Engineer: The target is the Rieske domain of chloroplastic flavonoid 8-hydroxylase 2 from Ocimum basilicum.

Target sequence: WYPVASVCDLDKRRPHGRKVIGIDVVVWWDRKENAWKVFDDTCPHRLAPLSEGRIDQWGRLQCVYHGWCFDGAGACKFIPQAPHHGPPVETSKKACVKGVYPSCVRNGIVWF

Starting minibinder sequence: QFIENMSLDDVREFVQLIIRLLRRQDEEADEEIYEYAREILMLVRNGKEREARRVLRRMIRILL

Structure prediction before any mutation:
């Protein structure tokens, strides 16, 4: 296990970027699992940093560039298209976040 | 798992990160953790790689 952040420095409403042991990661709150999640900070679509995105109204991590949305397991749940009513994308394995790390909280620290 | 392959620099960075993260909290951390941290950093300064890793394992057992 490696420490990444103090919980007191984290806002559940937005993703947080960290660089630890040469790895760029995003730390974000998955309210469906009530857990802090740690992913590679790279959107699988165009490699944009996921930490520069947002958490949408359904609690999904949304990439800033093309608005791809990911759940707490790193599965892509939404790909915006014009028009707005694009069908929900059933996740393909190619659209998943590449690095999804196990994580826990101990002593007020997020570990991954 | 990562401890067995850590260099002296890796051990130093790890301990300094933990200290920084604990000091971010308003609550008092266990003083034993800071004592281990001081011992580890001394061992790193003296080039005692294997001993520094051993003490680091003990500190992590308290934290996790």
């Amino acid at each position: 296990w490696y420490p990444v952040a103090s919980v007191c420095d984290l806002d559940k409403r937005r993703p947080h970027g960290r660089k630890v042991i040469g790895i760029d990661v995003v730390v974000w709150w998955d309210r469906k699992e009530n857990a802090w999640k740690v992913f590679d900070d790279t959107c699988p679509h165009r490699l944009a940093p996921l930490s520069e995105g947002r958490i949408d109204q359904w609690g999904r991590l949304q990439c800033v560039y093309h608005g791809w949305c990911f759940d707490g397991a790193g599965a892509c749940k939404f790909i915006p298209q014009a028009p707005h009513h694009g069908p929900p994308v059933e996740t393909s394995k190619k659209a998943c976040v590449k690095g999804v790390y196990p994580s826990c909280v101990r002593n007020g620290i997020v570990w991954f | 798992q990562f401890i067995e392959n850590m260099s002296l620099d890796d051990v130093r960075e790890f301990v300094q990160l933990i200290i920084r993260l604990l000091r971010r909290q308003d609550e008092e951390a266990d003083e034993e953790i800071y004592e281990y941290a001081r011992e580890i950093l001394m061992l790193v300064r003296n080039g005692k790689e294997r001993e520094a890793r051993r003490v680091l394992r003990r500190m992590i057992r308290i934290l996790l």

Analyst: All structures and binding effects here are computed rather than measured, so they may be mistaken.

Engineer: What happens with L17V, L21S and R24E in the binder?

Analyst: They are predicted to be deleterious, so the starting design remains the reference. In its first helix, Leu17 rests on target Tyr2 and Pro3, Leu21 covers target Pro3, Ala5 and Ile109, and Arg24 forms a salt bridge with target Asp9. The candidate cannot be placed reliably. Shrinking the nonpolar surface and putting an acid near Asp9 could both contribute.

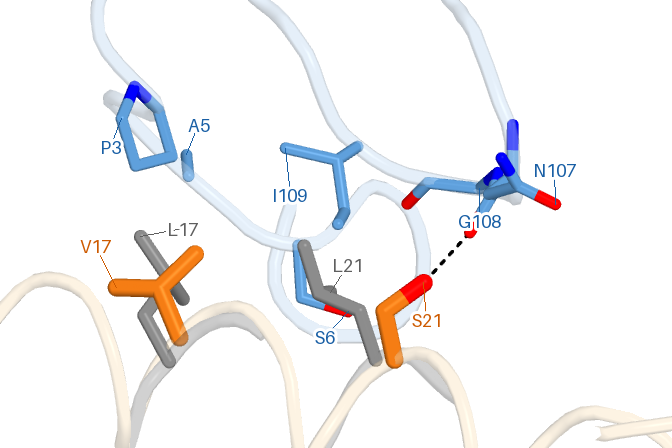
L21S and L17V near target Pro3, Ala5 and Ile109, with the old binder laid onto the new pose, old side chains gray, new ones orange and target residues blue. Only one of the repeated predictions is pictured each time, with dashes for its possible hydrogen bonds; the description keeps to bonds found in a majority of the models.

Engineer: How about Q1S, F2M and R57E?

Analyst: This set is predicted to be beneficial and becomes the reference. In the binder's opening loop, Met2 lies against target Tyr2, whereas Phe2 has no lasting contact. Binder positions 1 and 57 stay unengaged. Flexible methionine may reach the ring more easily, though its effect is not isolated, and binder Leu17 loses contact with that ring.

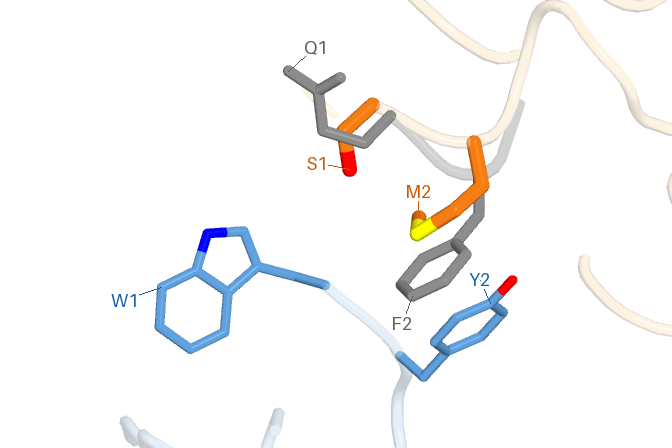
F2M and Q1S beside target Trp1 and Tyr2.

Engineer: What does I18V do?

Analyst: It is predicted to be strongly beneficial and is carried forward. Ile18, in the first helix, touches target Pro3 and Trp111, while valine keeps only Pro3. Binder Leu17 regains target Tyr2, and binder Ile60 leaves target Trp111. The helix may settle differently, but these contacts do not explain so large a gain.

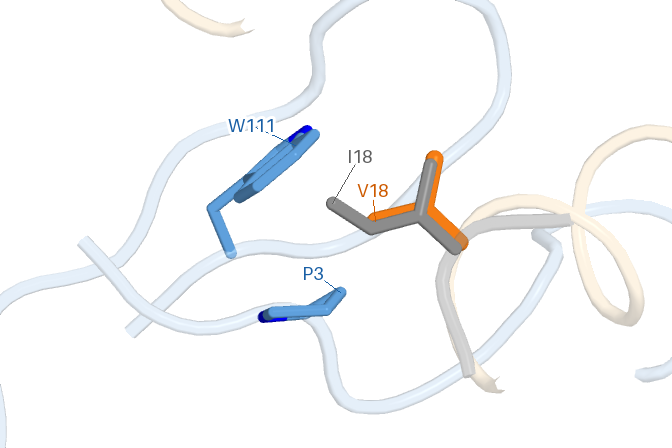
I18V with target Pro3 and Trp111.

Engineer: And D10E, V18T, Q25E and A29M together?

Analyst: The prediction is strongly deleterious. Binder Thr18 only grazes target Pro3, where valine sits snugly. In the loop after the first helix, Gln25 hydrogen bonds to the backbone of target Asn107 and Gly108, but Glu25 bonds to that of target Val7 and Cys8. Binder Glu10 gains target Ile21, and position 29 stays free. Either the polar threonine or the rearranged loop could be costly.

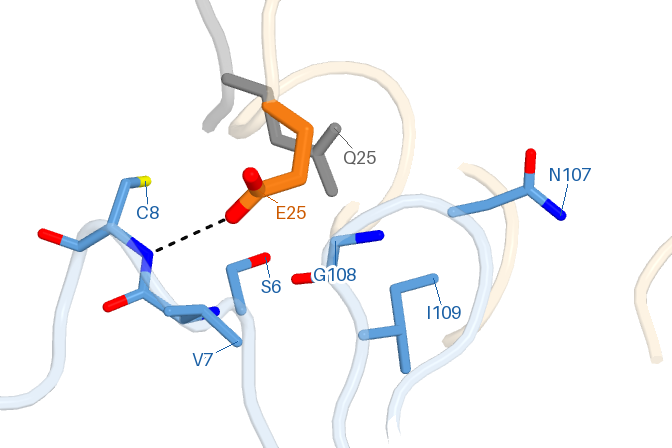
Q25E among target Val7, Cys8, Asn107 and Gly108.

Engineer: What if Q25E is the only change?

Analyst: Alone, it is also predicted to be strongly deleterious. The same exchange of partners occurs, and binder Leu17 loses target Tyr2. Glutamine's amide can donate hydrogen bonds to backbone carbonyls, which charged glutamate's side chain cannot, and this may drive the shift. New contacts from binder Glu27 to target Asn107 and Gly108 apparently do not compensate.

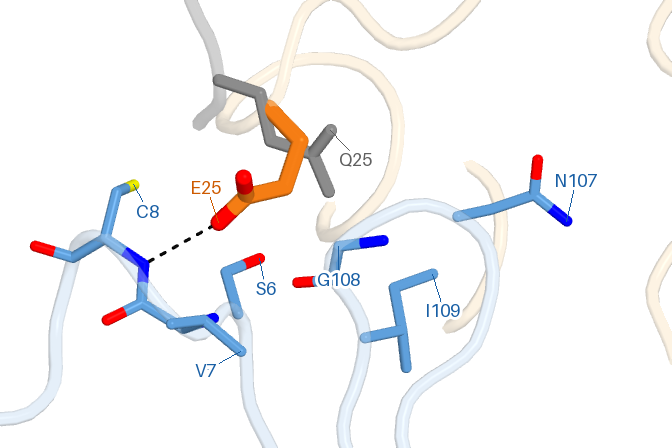
Q25E with target Ser6, Cys8, Asn107 and Gly108.

Engineer: How does L17I fare?

Analyst: It is predicted to be deleterious. Both side chains reach from the first helix to target Tyr2 and Pro3, so the contacts offer no explanation. Isoleucine branches closer to the backbone, which may suit this helical site less well.

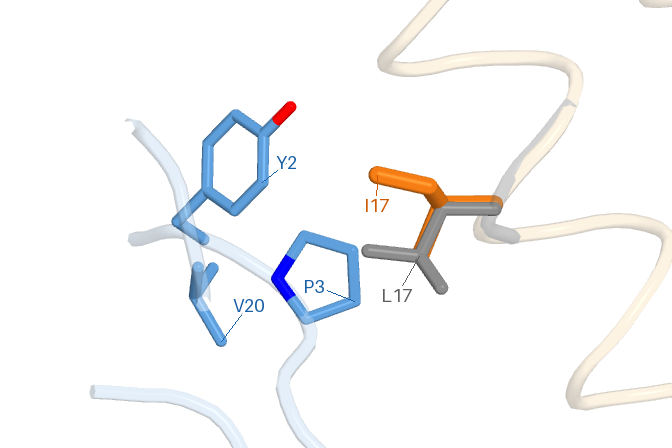
L17I near target Tyr2, Pro3 and Val20.

Engineer: What about E13M, F14W, Q25H and L64I?

Analyst: That candidate is predicted to be strongly deleterious. Binder Trp14 keeps phenylalanine's partners, adds target Trp111 and bonds to the backbone of target Trp1. However, binder His25 gives up target Gly108, Met13 loses a faint touch on target Tyr2, and Ile64 trades packing against target Arg106 for a hydrogen bond through its own backbone. The blame cannot be assigned to any one change.

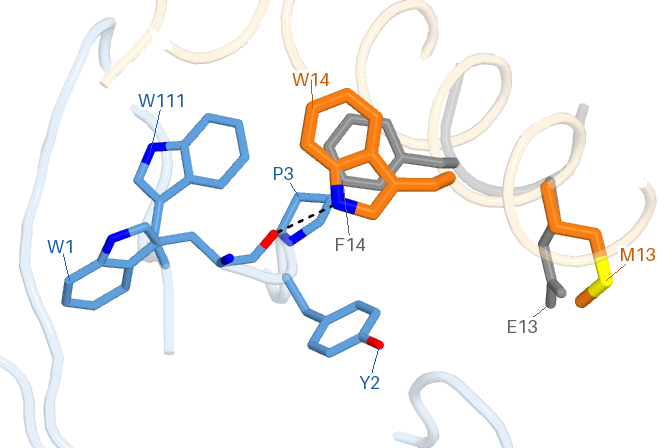
F14W and E13M with target Trp1, Tyr2, Pro3 and Trp111.

Engineer: Suppose the changes are V15L, V18T and Q25E.

Analyst: They are predicted to be strongly deleterious, and no dependable binding arrangement emerges. Binder Val15 has no stable contact in the reference, whereas Val18 meets target Pro3 and Gln25 holds the target's Asn107 and Gly108 loop. Disturbing those sites is a plausible cause.

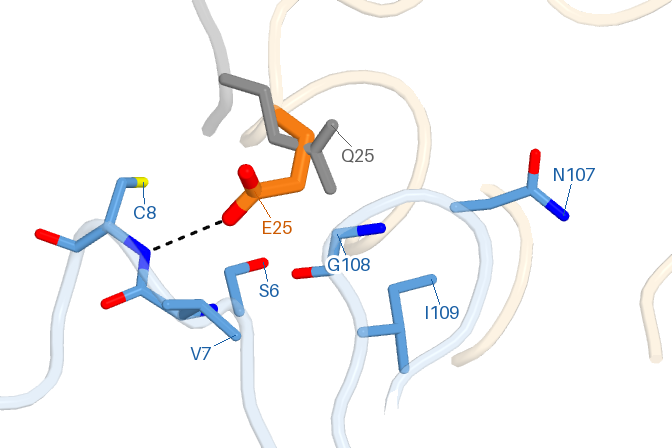
Q25E alongside target Ser6, Cys8, Asn107 and Gly108.

Engineer: What comes of F14I, Q25E, K48R and R58E?

Analyst: This combination is predicted to be neutral, so the reference stands. Binder Ile14 keeps target Pro3 and swaps target Tyr2 for Ile21, while Glu25 again turns toward target Ser6, Val7 and Cys8. Binder positions 48 and 58 remain unengaged. Since Q25E alone is costly, something here probably offsets it, perhaps the nonpolar contact with Ile21.

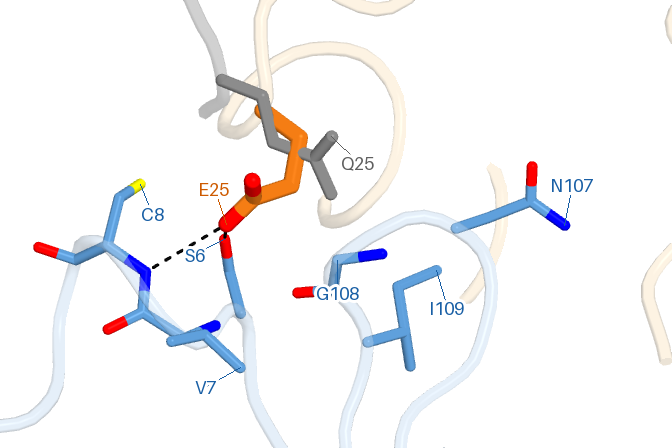
Q25E near target Ser6, Val7, Cys8 and Gly108.

Engineer: And D10E, E27V and L41R?

Analyst: Their predicted effect is neutral, and they are not kept. These binder positions lie in the first helix, the following loop and the second helix. None holds a persistent target contact before or after, which fits the outcome.

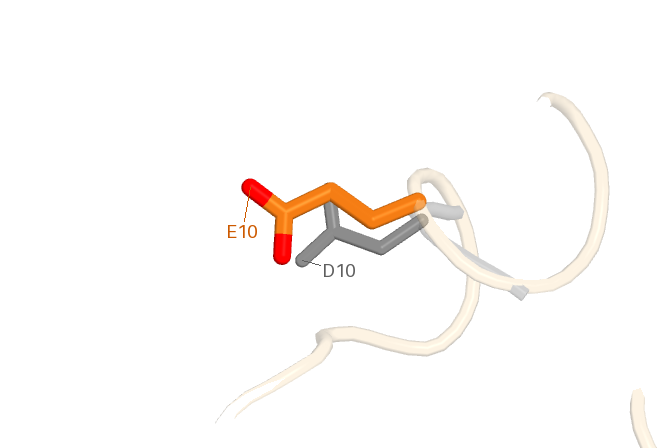
D10E, with no target residue close enough to be drawn.

Engineer: How do M6L, D9S, D10E and F14I compare with the reference?

Analyst: They are predicted to be beneficial, and all are carried forward. Binder Leu6 now reaches target Tyr2, while Ile14 moves from that ring to target Ile21 and retains Pro3. Binder Glu10 and Glu13 also meet Ile21, with Glu13 bonding to its backbone, and binder Leu17 shifts from target Tyr2 to Val20. Binder position 9 stays free. The gain may come from covering more nonpolar surface while the opening loop looks after Tyr2.

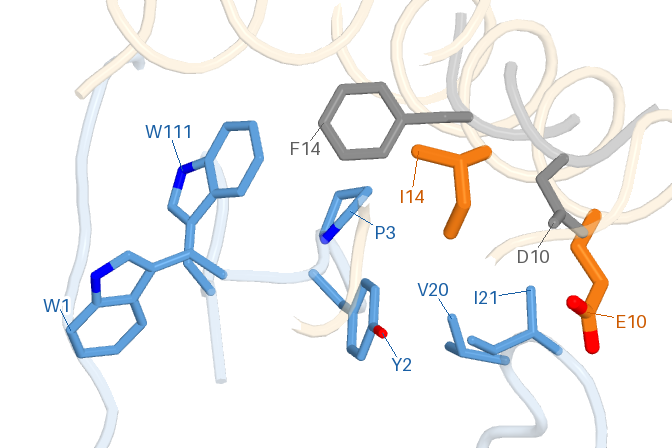
F14I and D10E with target Tyr2, Pro3, Val20 and Ile21.

Engineer: From there, what do V18T, Q25E, A29M and I60V give?

Analyst: The candidate is predicted to be deleterious. Binder Thr18 merely brushes target Pro3, suggesting that a hydroxyl is a poor substitute for valine's methyl group. Glu25 loses glutamine's bonds to target Asn107 and Gly108. Binder Val60 preserves isoleucine's contact with target Trp111 and Met29 has no partner, making those changes less likely causes.

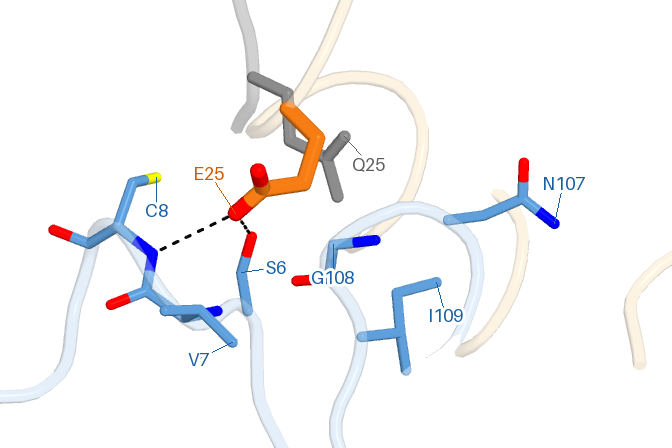
Q25E beside target Ser6, Val7, Cys8 and Asn107.

Engineer: What does Q25H do by itself?

Analyst: Histidine is predicted to be deleterious here. It keeps the hydrogen bond to the backbone of target Asn107 but loses both bonding and packing with Gly108. Binder Met2 and Leu6 also stop packing against target Tyr2. A rigid ring may be unable to match the reach of glutamine's flexible amide.

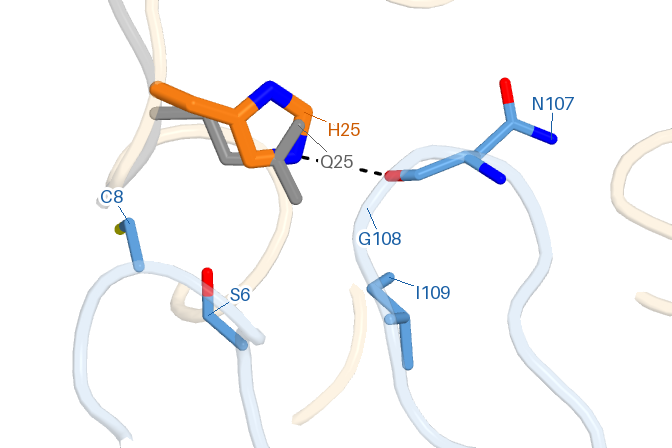
Q25H with target Cys8, Asn107 and Gly108.

Engineer: And Q25E alone on this reference?

Analyst: The prediction is deleterious. Glutamate bonds to target Ser6 and the backbone of Val7 and Cys8, replacing glutamine's bonds to target Asn107 and Gly108. Meanwhile, binder Leu21 loses its backbone bond to Ser6, and binder Leu63 no longer packs against Asn107. The new bonds seem to come at the expense of neighbouring contacts.

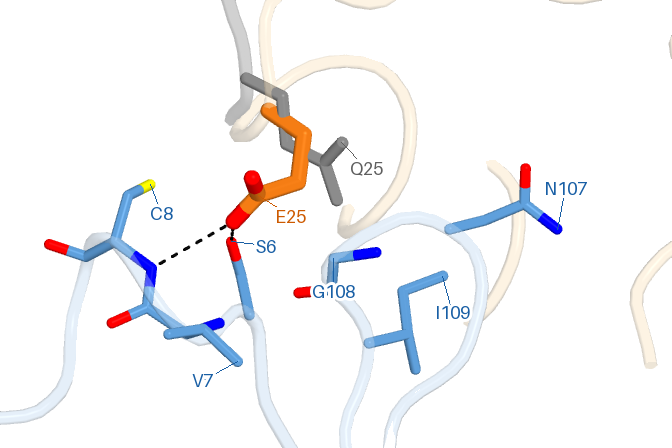
Q25E among target Ser6, Val7, Cys8, Asn107 and Gly108.

Engineer: What about L6M, E10N, V18W and L63M?

Analyst: Together they are predicted to be strongly deleterious. Binder Trp18 keeps target Pro3 and reaches Trp111, but the third helix loses Trp111 at positions 60 and 63, and Met63 only skims target Asn107. Binder Met6 loosens from target Tyr2, while Asn10 stays on target Ile21. The bulky tryptophan may crowd out the third helix, although L63M could also be responsible.

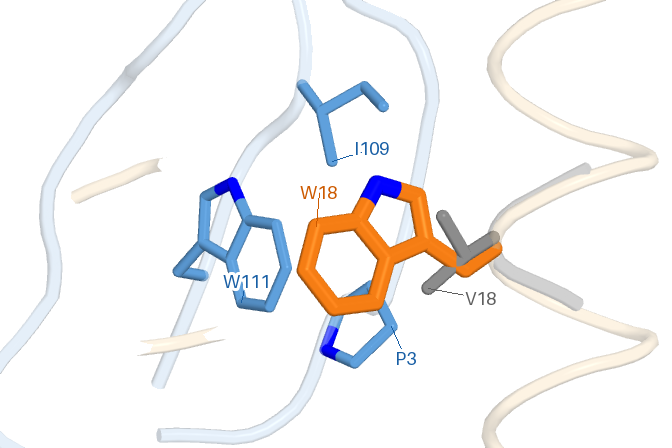
V18W near target Pro3, Ile109 and Trp111.

Engineer: How does M2R turn out?

Analyst: It is predicted to be slightly beneficial and gives a new reference. Like methionine, binder Arg2 lies along target Tyr2. It also bonds to that residue through its own backbone, and to the backbone of target Phe112. Arginine's long stem and hydrogen-donating tip probably let it pack and bond at once.

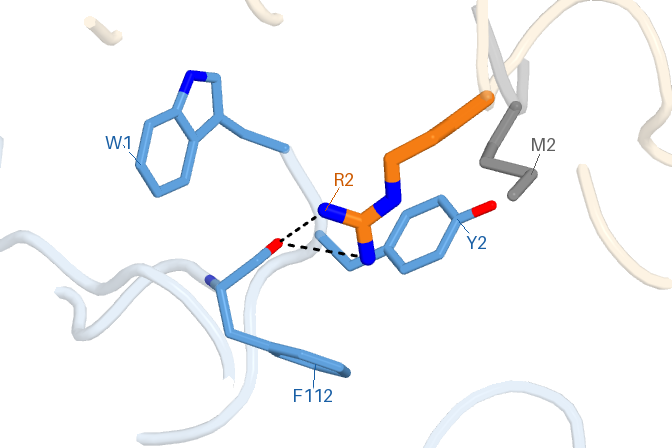
M2R with target Trp1, Tyr2 and Phe112.

Engineer: What is the effect of V18L?

Analyst: It is predicted to be neutral, so valine stays. Leucine retains target Pro3 and adds Trp111, and binder Ser1 gains contacts with target Trp1, Tyr2 and Phe112. Against that, binder Gln25 loses its bonds to target Asn107 and Gly108. Gains and losses may cancel, and small size alone evidently does not decide what suits position 18.

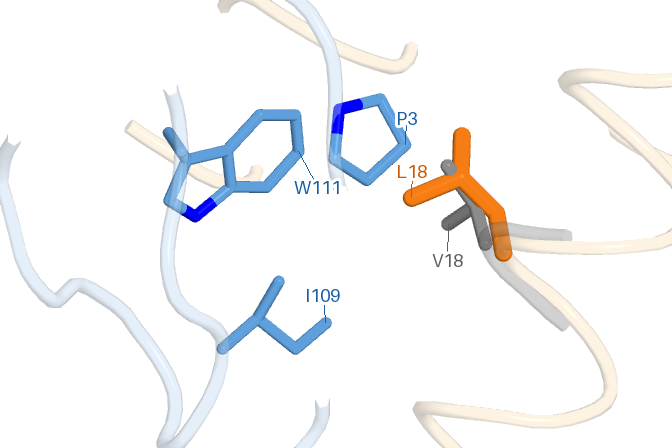
V18L beside target Pro3, Ile109 and Trp111.

Engineer: With binder Arg2 in place, what does Q25E do?

Analyst: It is again predicted to be deleterious. Its hydrogen bonds move from target Asn107 and Gly108 to Ser6, Val7 and Cys8. As before, binder Leu21 loses its bond to Ser6 and binder Leu63 its packing against Asn107, pointing to the same unfavorable trade.

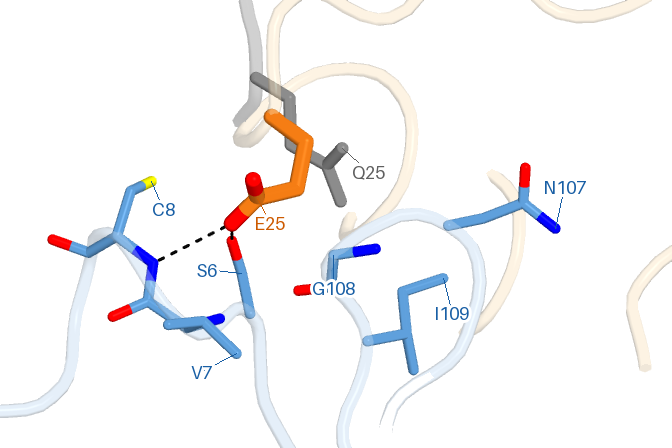
Q25E with target Ser6, Val7, Cys8, Asn107 and Gly108.

Engineer: Which design is best overall?

Analyst: It is the reference reached with M2R: SRIENLSLSEVREIVQLVIRLLRRQDEEADEEIYEYAREILMLVRNGKEREARRVLERMIRILL

Relative to the start, it carries Q1S, F2R, M6L, D9S, D10E, F14I, I18V and R57E. Together these are predicted to be strongly beneficial, and the interface is modelled with confidence.

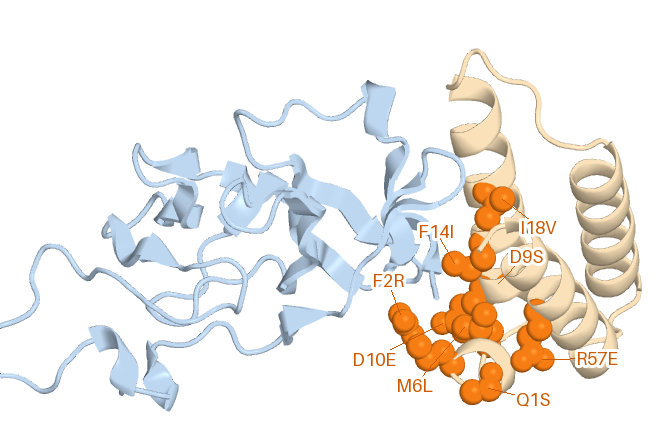
The whole final complex, with the target pale blue, the binder pale orange and side chains that differ from the start as orange spheres.

Engineer: What does this target want from a binder?

Analyst: The predictions favor an aliphatic face on the first helix, with binder Ile14, Leu17, Val18, Leu21 and Leu22 covering the target patch around Pro3, Ala5, Val20, Ile21 and Ile109. Position 18 does best with valine or leucine. Binder Ile60, Leu63 and Leu64 add nonpolar packing around target Trp111.

At the edges, they favor binder Gln25 for the backbone of target Asn107 and Gly108, and, slightly, Arg2 for target Tyr2 and Phe112. The best model also places binder Leu6 on target Tyr2, Glu10 and Glu13 on target Ile21, and Arg24 opposite target Asp9, though none of these is tested alone.

They argue against glutamate or histidine at binder position 25 and isoleucine at 17 or 18. Threonine or tryptophan at 18, serine at 21, glutamate at 24 and methionine at 63 also look worth avoiding, with less certainty because each appears only alongside other changes.